# Mutating a nanobody against the metalloprotease SPCC1442.07c

The target is the ubiquitin and WLM domain-containing metalloprotease SPCC1442.07c from Schizosaccharomyces pombe, or possibly one domain of it.

Target sequence: GSIYTFNELVVLDYPHKDRALRYLERLRDDTGIKKIMDSHRWTVPLLSEMDPAEHTRHDSKTLGLNHNQGAHIELRLRTDRYDGFRDYKTVKSTLIHQLTHNVHGEHDSSFWELFRQLTKEADAADLL

Starting nanobody (VHH) sequence: EVQLVESGGGLVQAGGSLRLSCVASGIIISKTIMAWYRQPPGNERDWVATIYRSVKVYADSVKGRFTVSRDNAKNTLYLQMNSLEPEDTATYYCWDSRHSIWGQGTLVTVSS

This is the structural model for those sequences.
């Protein structure tokens, strides 16, 4: 397989962790995600489930984080701590948003332009 | 109230070894993703290693030389650093994913 991928997938010990792991596997194996990772030569050592308890004490919920320009990407997979899982298209879009942070740290015009380009690349790959 | 306290840093000659410790309180480290990062002088913070249960992941620059581990009874995270090189000089931080917090850091200086 390609070296431009997510090397380790980690989910936390919450109910339905098998589903959470399959969710990350689905993202790793997604044709669109694979295409943009290959095209941009990105390797992400760690893709993990964001702890559902994180950021719950504040008025906003962070949906994903990118640490150290792609060394570790976290994704919020669950709707509430244990209620269910977020919509796949939403989480996939969040992953593309975090991958855009490999190149652009700020949400400026260059960030949004790359984000839109990556989304188009992923969508085009899905149609094949 | 979560607190992470790093220790074990110091001055060491190239080729030497150090073991860093991170004592955690207010969390159970066996139930969270824990990591080590480092910040070389005048540079950005770089990822070093991550541990969750039996999964250990390392940056390419330290693979084979550094080992992350933990002692659940002491709620302590460790970083064993062998074959140290001058480019390993940095302040080392531990990190906890549940609260996205950092310790205060411990300075490691590797002289040639």
């Amino acid at each position: 397989g390609s070296i431009y991928t997510f090397n380790e997938l980690v989910v936390l010990d919450y109910p339905h962790k098998d589903r959470a792991l399959r969710y990350l596997e689905r993202l790793r194996d997604d044709t669109g995600i694979k295409k943009i990772m290959d095209s941009h030569r990105w390797t992400v050592p760690l893709l993990s489930e964001m702890d559902p308890a994180e950021h719950t004490r504040h008025d906003s919920k962070t949906l994903g984080l990118n640490h150290n320009q792609g060394a570790h990407i976290e994704l919020r997979l669950r709707t509430d701590r244990y209620d269910g899982f977020r919509d796949y298209k939403t989480v996939k879009s969040t992953l593309i948003h975090q991958l855009t942070h490999n190149v652009h740290g700020e949400h400026d015009s260059s960030f949004w332009e790359l984000f839109r380009q990556l989304t188009k690349e992923a969508d085009a790959a899905d149609l094949l | 109230e979560v607190q992470l306290v790093e220790s074990g840093g110091g001055l060491v000659q190239a080729g030497g070894s150090l073991r860093l410790s991170c004592v955690a309180s207010g969390i159970i480290i066996s139930k969270t993703i824990m990591a080590w990062y480092r910040q070389p002088p005048g540079n950005e913070r770089d990822w070093v290693a991550t541990i969750y249960r039996s999964v250990k992941v390392y940056a390419d620059s330290v693979k084979g030389r550094f080992t992350v581990s933990r002692d659940n009874a002491k709620n302590t995270l460790y970083l064993q650093m062998n074959s140290l090189e001058p480019e390993d000089t940095a302040t080392y931080y531990c990190w906890d994913s549940r609260h996205s917090i950092w310790g205060q850091g411990t300075l490691v200086t590797v002289s040639s």

The site spans strands and loops, combining nonpolar target residues (V10, L12, P45, L46, L65) with histidines (H55, H67, H72) and acids (E8, D13, D51, E54, E74). All structures and outcomes here are computed predictions, and none comes from an assay.

Residues belong to the nanobody unless marked as the target's, and numbering runs sequentially along each chain, not by an antibody scheme. At the start, CDR1 and CDR2 cover target V10 and L12, framework W47 lies against target P45, N68 and A71, and CDR3 reaches target D51, E54, H67 and H72. Each step makes one mutation in the current lead, initially the starting design, and is compared with that lead.

1. What does Y52T do in CDR2? Prediction: it is computed to be strongly unfavorable. Y52 rests on target V10 and L12 and hydrogen-bonds to the backbone of target D13. The variant cannot be placed reliably, but threonine is probably too short to do both jobs.

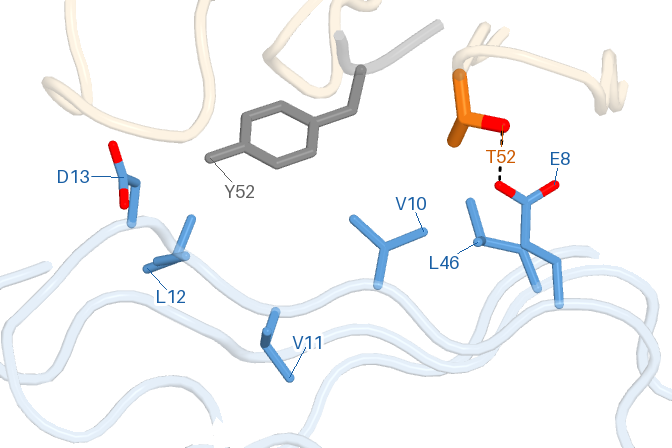
Y52T, with the old side chain gray, the new one orange, and target residues including V10, L12 and D13 blue. Only one of the repeated predictions is pictured each time, with dashes for its possible hydrogen bonds; the text follows the consensus of the predictions, so the two can differ.

2. How does V57H, also in CDR2, fare? Prediction: predicted affinity decreases sharply. V57 sits against target E8, while the histidine variant has no dependable pose. A larger, more polar ring may fit poorly there.

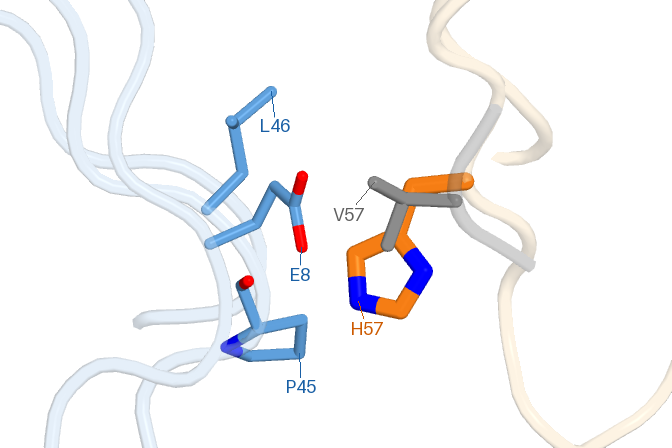
V57H with target E8, P45 and L46.

3. What follows from I33V in CDR1? Prediction: the mutation is computed to be highly unfavorable. I33 contacts target V10 and L12. Valine is only one carbon smaller, yet the binding mode becomes uncertain, suggesting that this nonpolar patch needs isoleucine's reach.

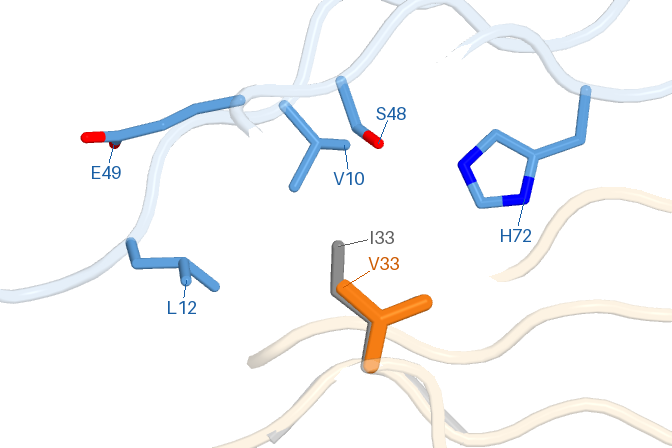
I33V, laid onto the earlier design's pose, with target V10, L12, S48 and H72.

4. What is the effect of T50P in CDR2? Prediction: there is a large decrease in predicted affinity. T50 touches target L46, and no trustworthy complex emerges with proline. Its ring restricts the backbone and removes an amide hydrogen, which may distort the start of CDR2.

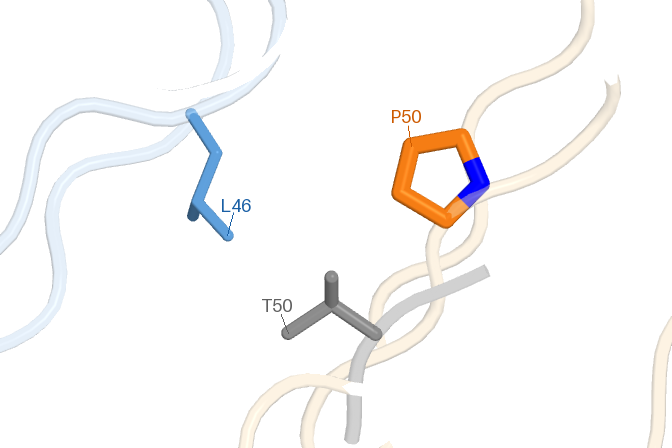
T50P with target L46.

5. How does V57P compare with the current lead? Prediction: it is computed to be very unfavorable. Valine's contact with target E8 gives way to an unresolved interface. Proline is similar in size, so its backbone constraint is a likelier cause than bulk.

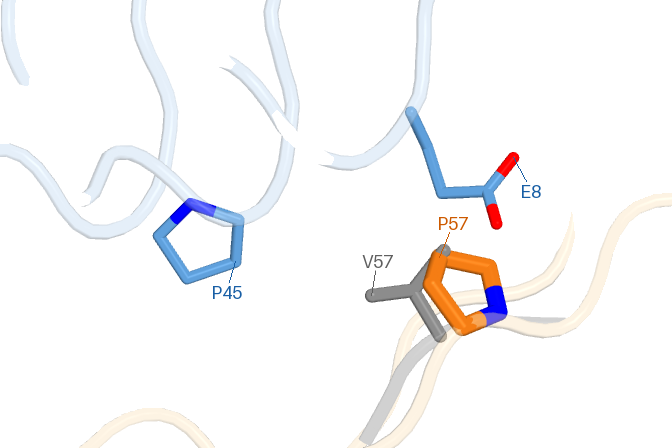
V57P with target E8 and P45.

6. What happens with Y52D? Prediction: predicted affinity decreases steeply. The ring covering target V10 and L12 is gone, and the nanobody's placement is in doubt. Aspartate plausibly suits neither those nonpolar residues nor the negative charge of target D13.

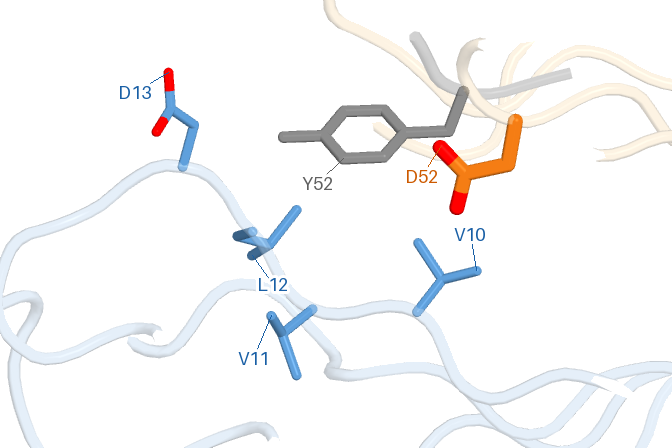
Y52D with target V10, V11, L12 and D13.

7. What does T50Y do? Prediction: it is computed to be unfavorable. A bulky ring replaces the small threonine beside target L46. Crowding is possible, though the modelled complex is too uncertain to show it.

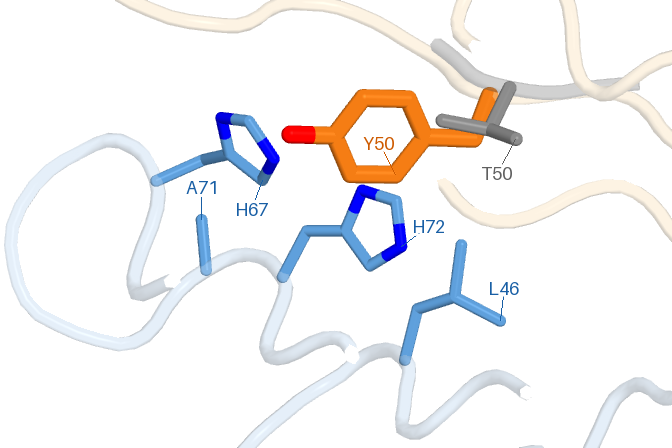
T50Y with target L46, H67, A71 and H72.

8. How does R98I fare in CDR3? Prediction: predicted affinity decreases greatly. R98 lies against target D51 and forms a salt bridge with it. Isoleucine cannot pair with that charge, which may be why the variant finds no convincing pose.

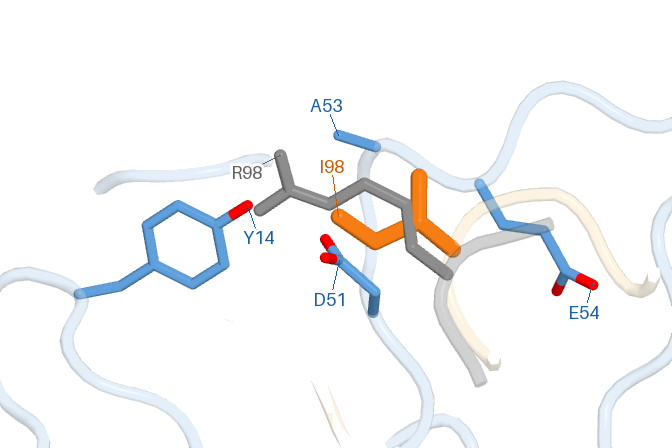
R98I with target Y14, D51, A53 and E54.

9. What follows from I33M? Prediction: the mutation is computed to be unfavorable. Isoleucine's packing against target V10 and L12 has no reliable counterpart in the variant. Methionine is nonpolar too, but flexible and unbranched, so shape seems to matter.

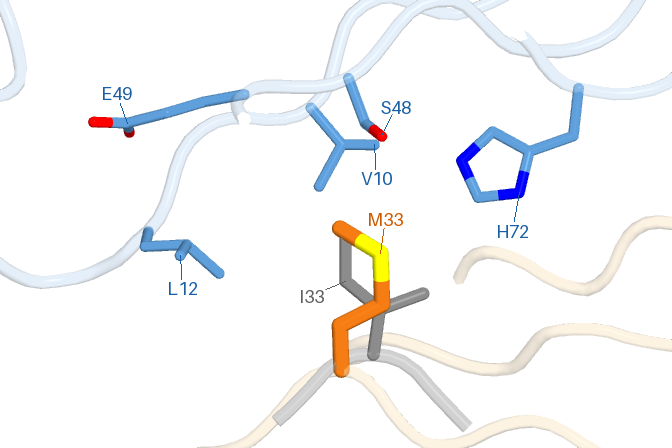
I33M with target V10, L12, S48 and H72.

10. What is the effect of S100R in CDR3? Prediction: predicted affinity increases greatly. Serine hydrogen-bonds to target E54, whereas arginine lies along it and forms salt bridges with both target E54 and E74. R98 also gains contact with target A53, and H99 with target H55. A long, positive side chain appears to complement this acidic patch. S100R is carried forward in the current lead.

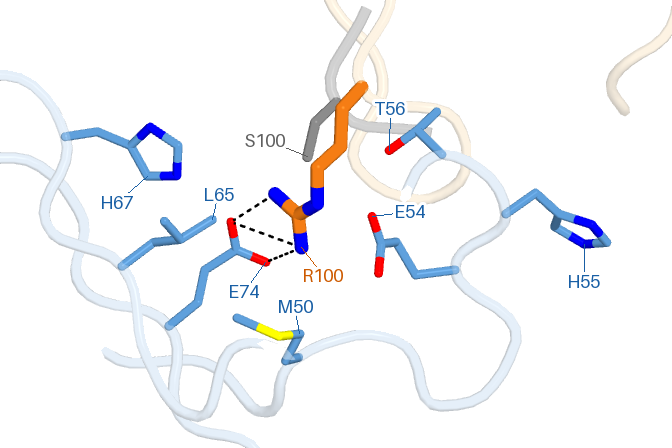
S100R with target E54, H55, L65 and E74.

11. What happens with V57W? Prediction: it is computed to be strongly unfavorable. In the current lead, V57 touches target E8 and P45. The variant has no well-defined placement, perhaps because tryptophan is too large for that space.

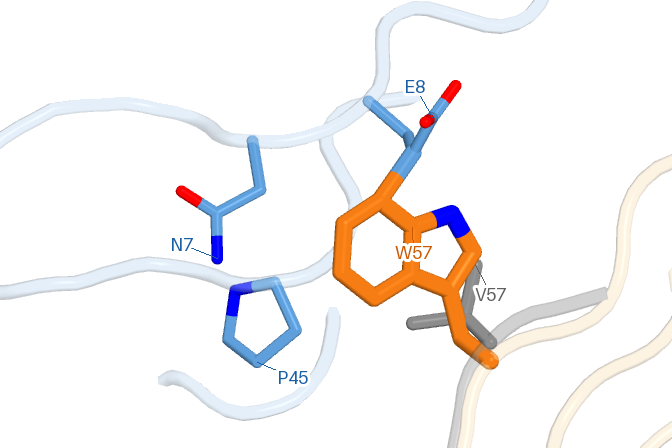
V57W with target N7, E8 and P45.

12. What does S97G do in CDR3? Prediction: predicted affinity decreases. Serine only grazes target D51, E54 and E74, and glycine only the first of these. However, R100 loses its packing and salt bridge with target E54. Glycine may loosen the loop that positions the arginine.

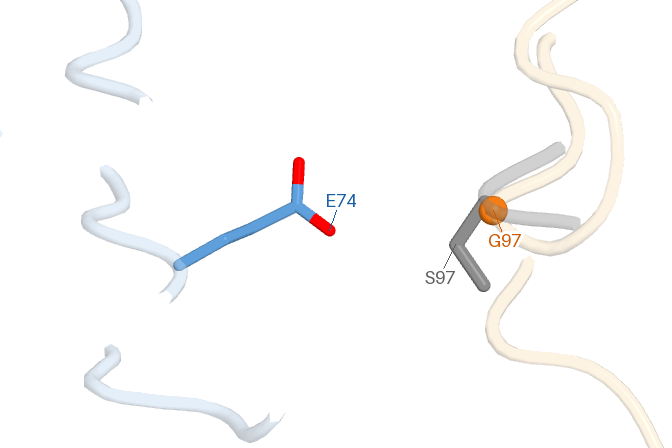
S97G with target E74.

13. How does Y52H fare? Prediction: it is computed to be highly unfavorable. Tyrosine covers target V10 and L12, while histidine leaves the binding mode unsettled. Its smaller, more polar ring is probably a poor substitute on this surface.

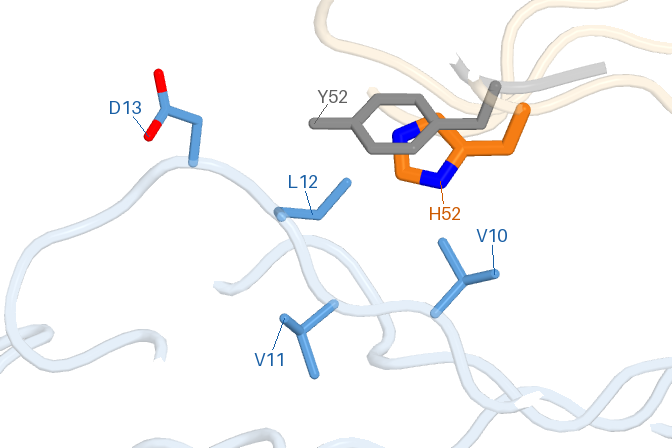
Y52H with target V10, V11, L12 and D13.

14. What follows from T32V in CDR1? Prediction: the mutation is computed to be favorable. Threonine has no persistent target contact, valine merely brushes target D51, and R100 loses its packing against target E54. These contacts do not explain the gain from exchanging a hydroxyl for a methyl. T32V joins S100R in the current lead.

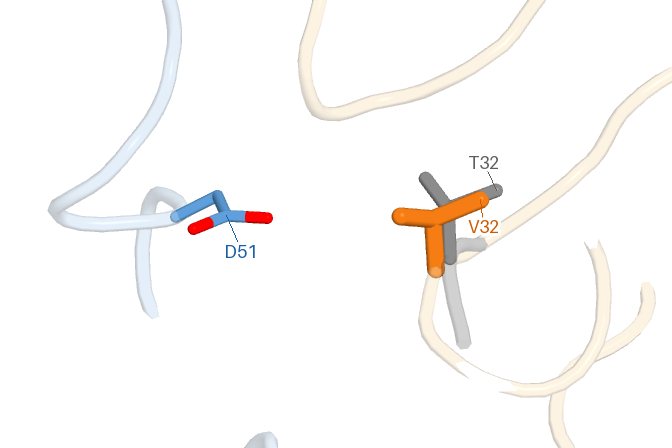
T32V with target D51.

15. What is the effect of S30R in CDR1? Prediction: predicted affinity is essentially unchanged. Neither side chain holds a contact with the target, suggesting that extra positive charge does little without a partner. The mutation is not kept.

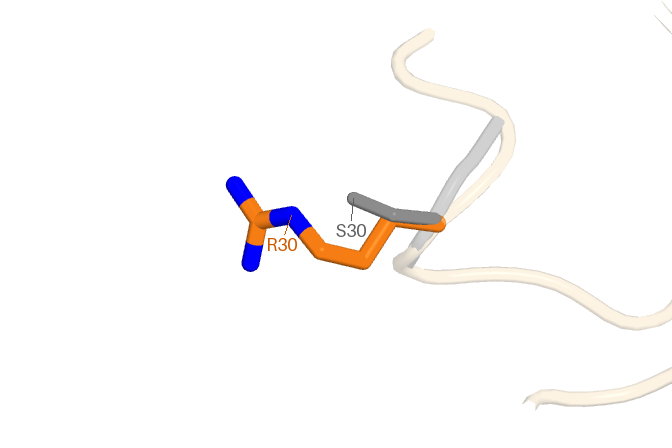
S30R, with no target residue close enough to be drawn.

16. How does V32A compare with the current lead? Prediction: it is computed to be unfavorable. Valine's light touch on target D51 disappears, as does R98's packing there. W47 gains a backbone hydrogen bond with target N68 and R100 regains packing against target E54, but these apparently do not compensate. Valine's bulk may help support R98.

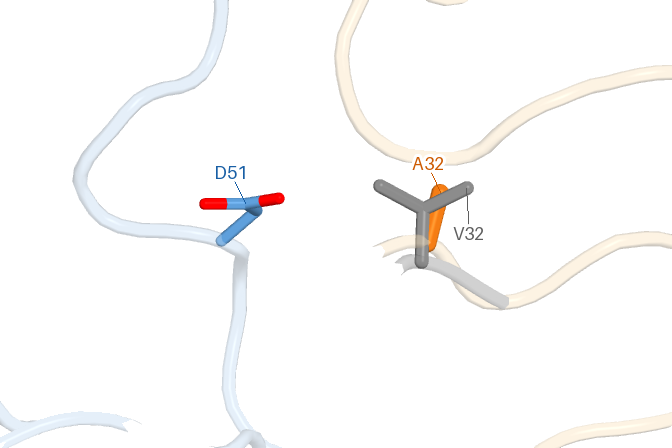
V32A with target D51.

17. What happens with I33F? Prediction: predicted affinity decreases sharply. Phenylalanine keeps the contacts with target V10 and L12 and adds target S48, while W47 gains a backbone hydrogen bond with target N68. The contacts do not account for the loss, though the rigid ring may strain the fit.

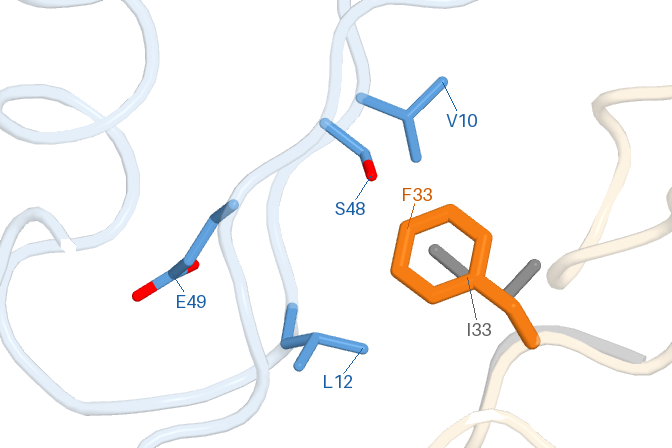
I33F with target V10, L12, S48 and E49.

18. What does Y52L do? Prediction: it is computed to be very unfavorable. Leucine still meets target V10 and L12, but I33 loses target V10, and V57 trades target P45 for target L46. Tyrosine's long, flat side chain may help seat its neighbours.

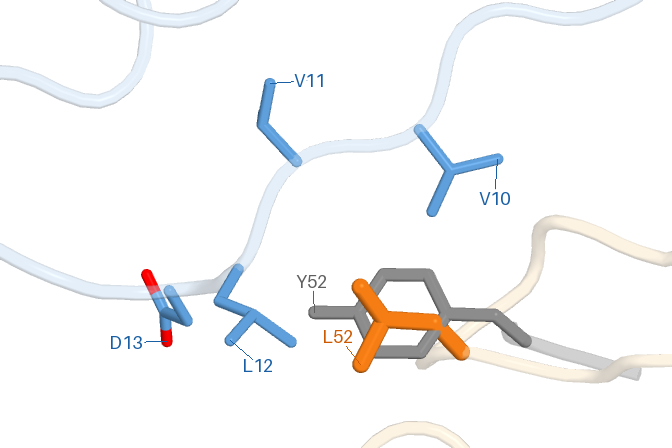
Y52L with target V10, V11, L12 and D13.

19. How does R100K fare? Prediction: predicted affinity increases. Lysine keeps the salt bridges with target E54 and E74 and adds packing against target E54 and L65. I33 gains contact with target H72 and W95 with target H67, while a backbone hydrogen bond with target N68 passes from R45 to W47. The slimmer cation may let the surfaces settle together. K100 is kept.

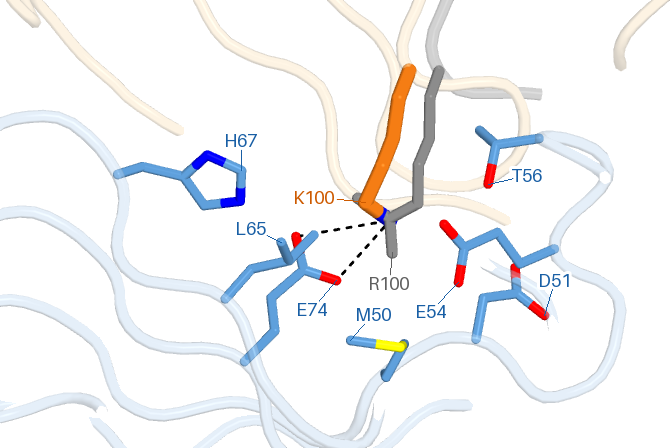
R100K with target E54, L65, H67 and E74.

The best design overall carries T32V and S100K relative to the start. Its predicted affinity is much higher than the starting design's, and its interface is modelled with confidence.

Final sequence: EVQLVESGGGLVQAGGSLRLSCVASGIIISKVIMAWYRQPPGNERDWVATIYRSVKVYADSVKGRFTVSRDNAKNTLYLQMNSLEPEDTATYYCWDSRHKIWGQGTLVTVSS

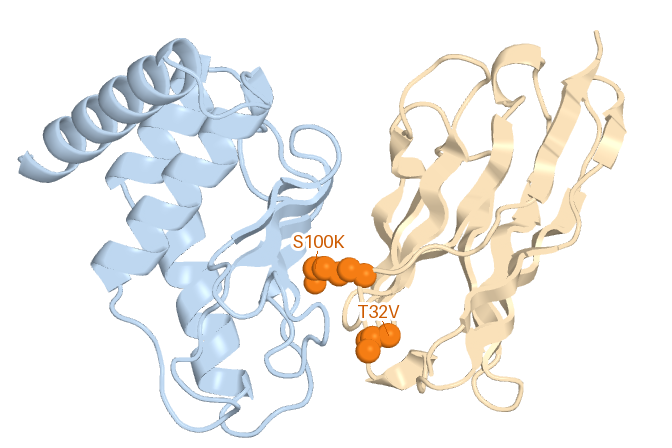
The final complex, with the target pale blue, the nanobody pale orange, and the side chains changed by T32V and S100K as orange spheres.

The predictions favor positive side chains placed directly against the target's acids. Position 100 pairs with target E54 and E74, with lysine preferred to arginine, and R98 pairs with target D51. Serine is favored over glycine at 97, and valine over threonine or alanine at 32, possibly for indirect support of CDR3.

On the nonpolar patch, the predictions favor closely matched shapes: I33 and Y52 on target V10 and L12, small T50 at target L46, and compact V57 beside target E8 and P45. W47, V55, W95, H99 and the salt bridge from R53 to target D13 also form part of the modelled interface, but no step tests them.

The changes to avoid, by these predictions, are reshaping I33, replacing Y52 with smaller residues, putting proline or bulky rings at 50 or 57, and exchanging R98's charge for a nonpolar side chain.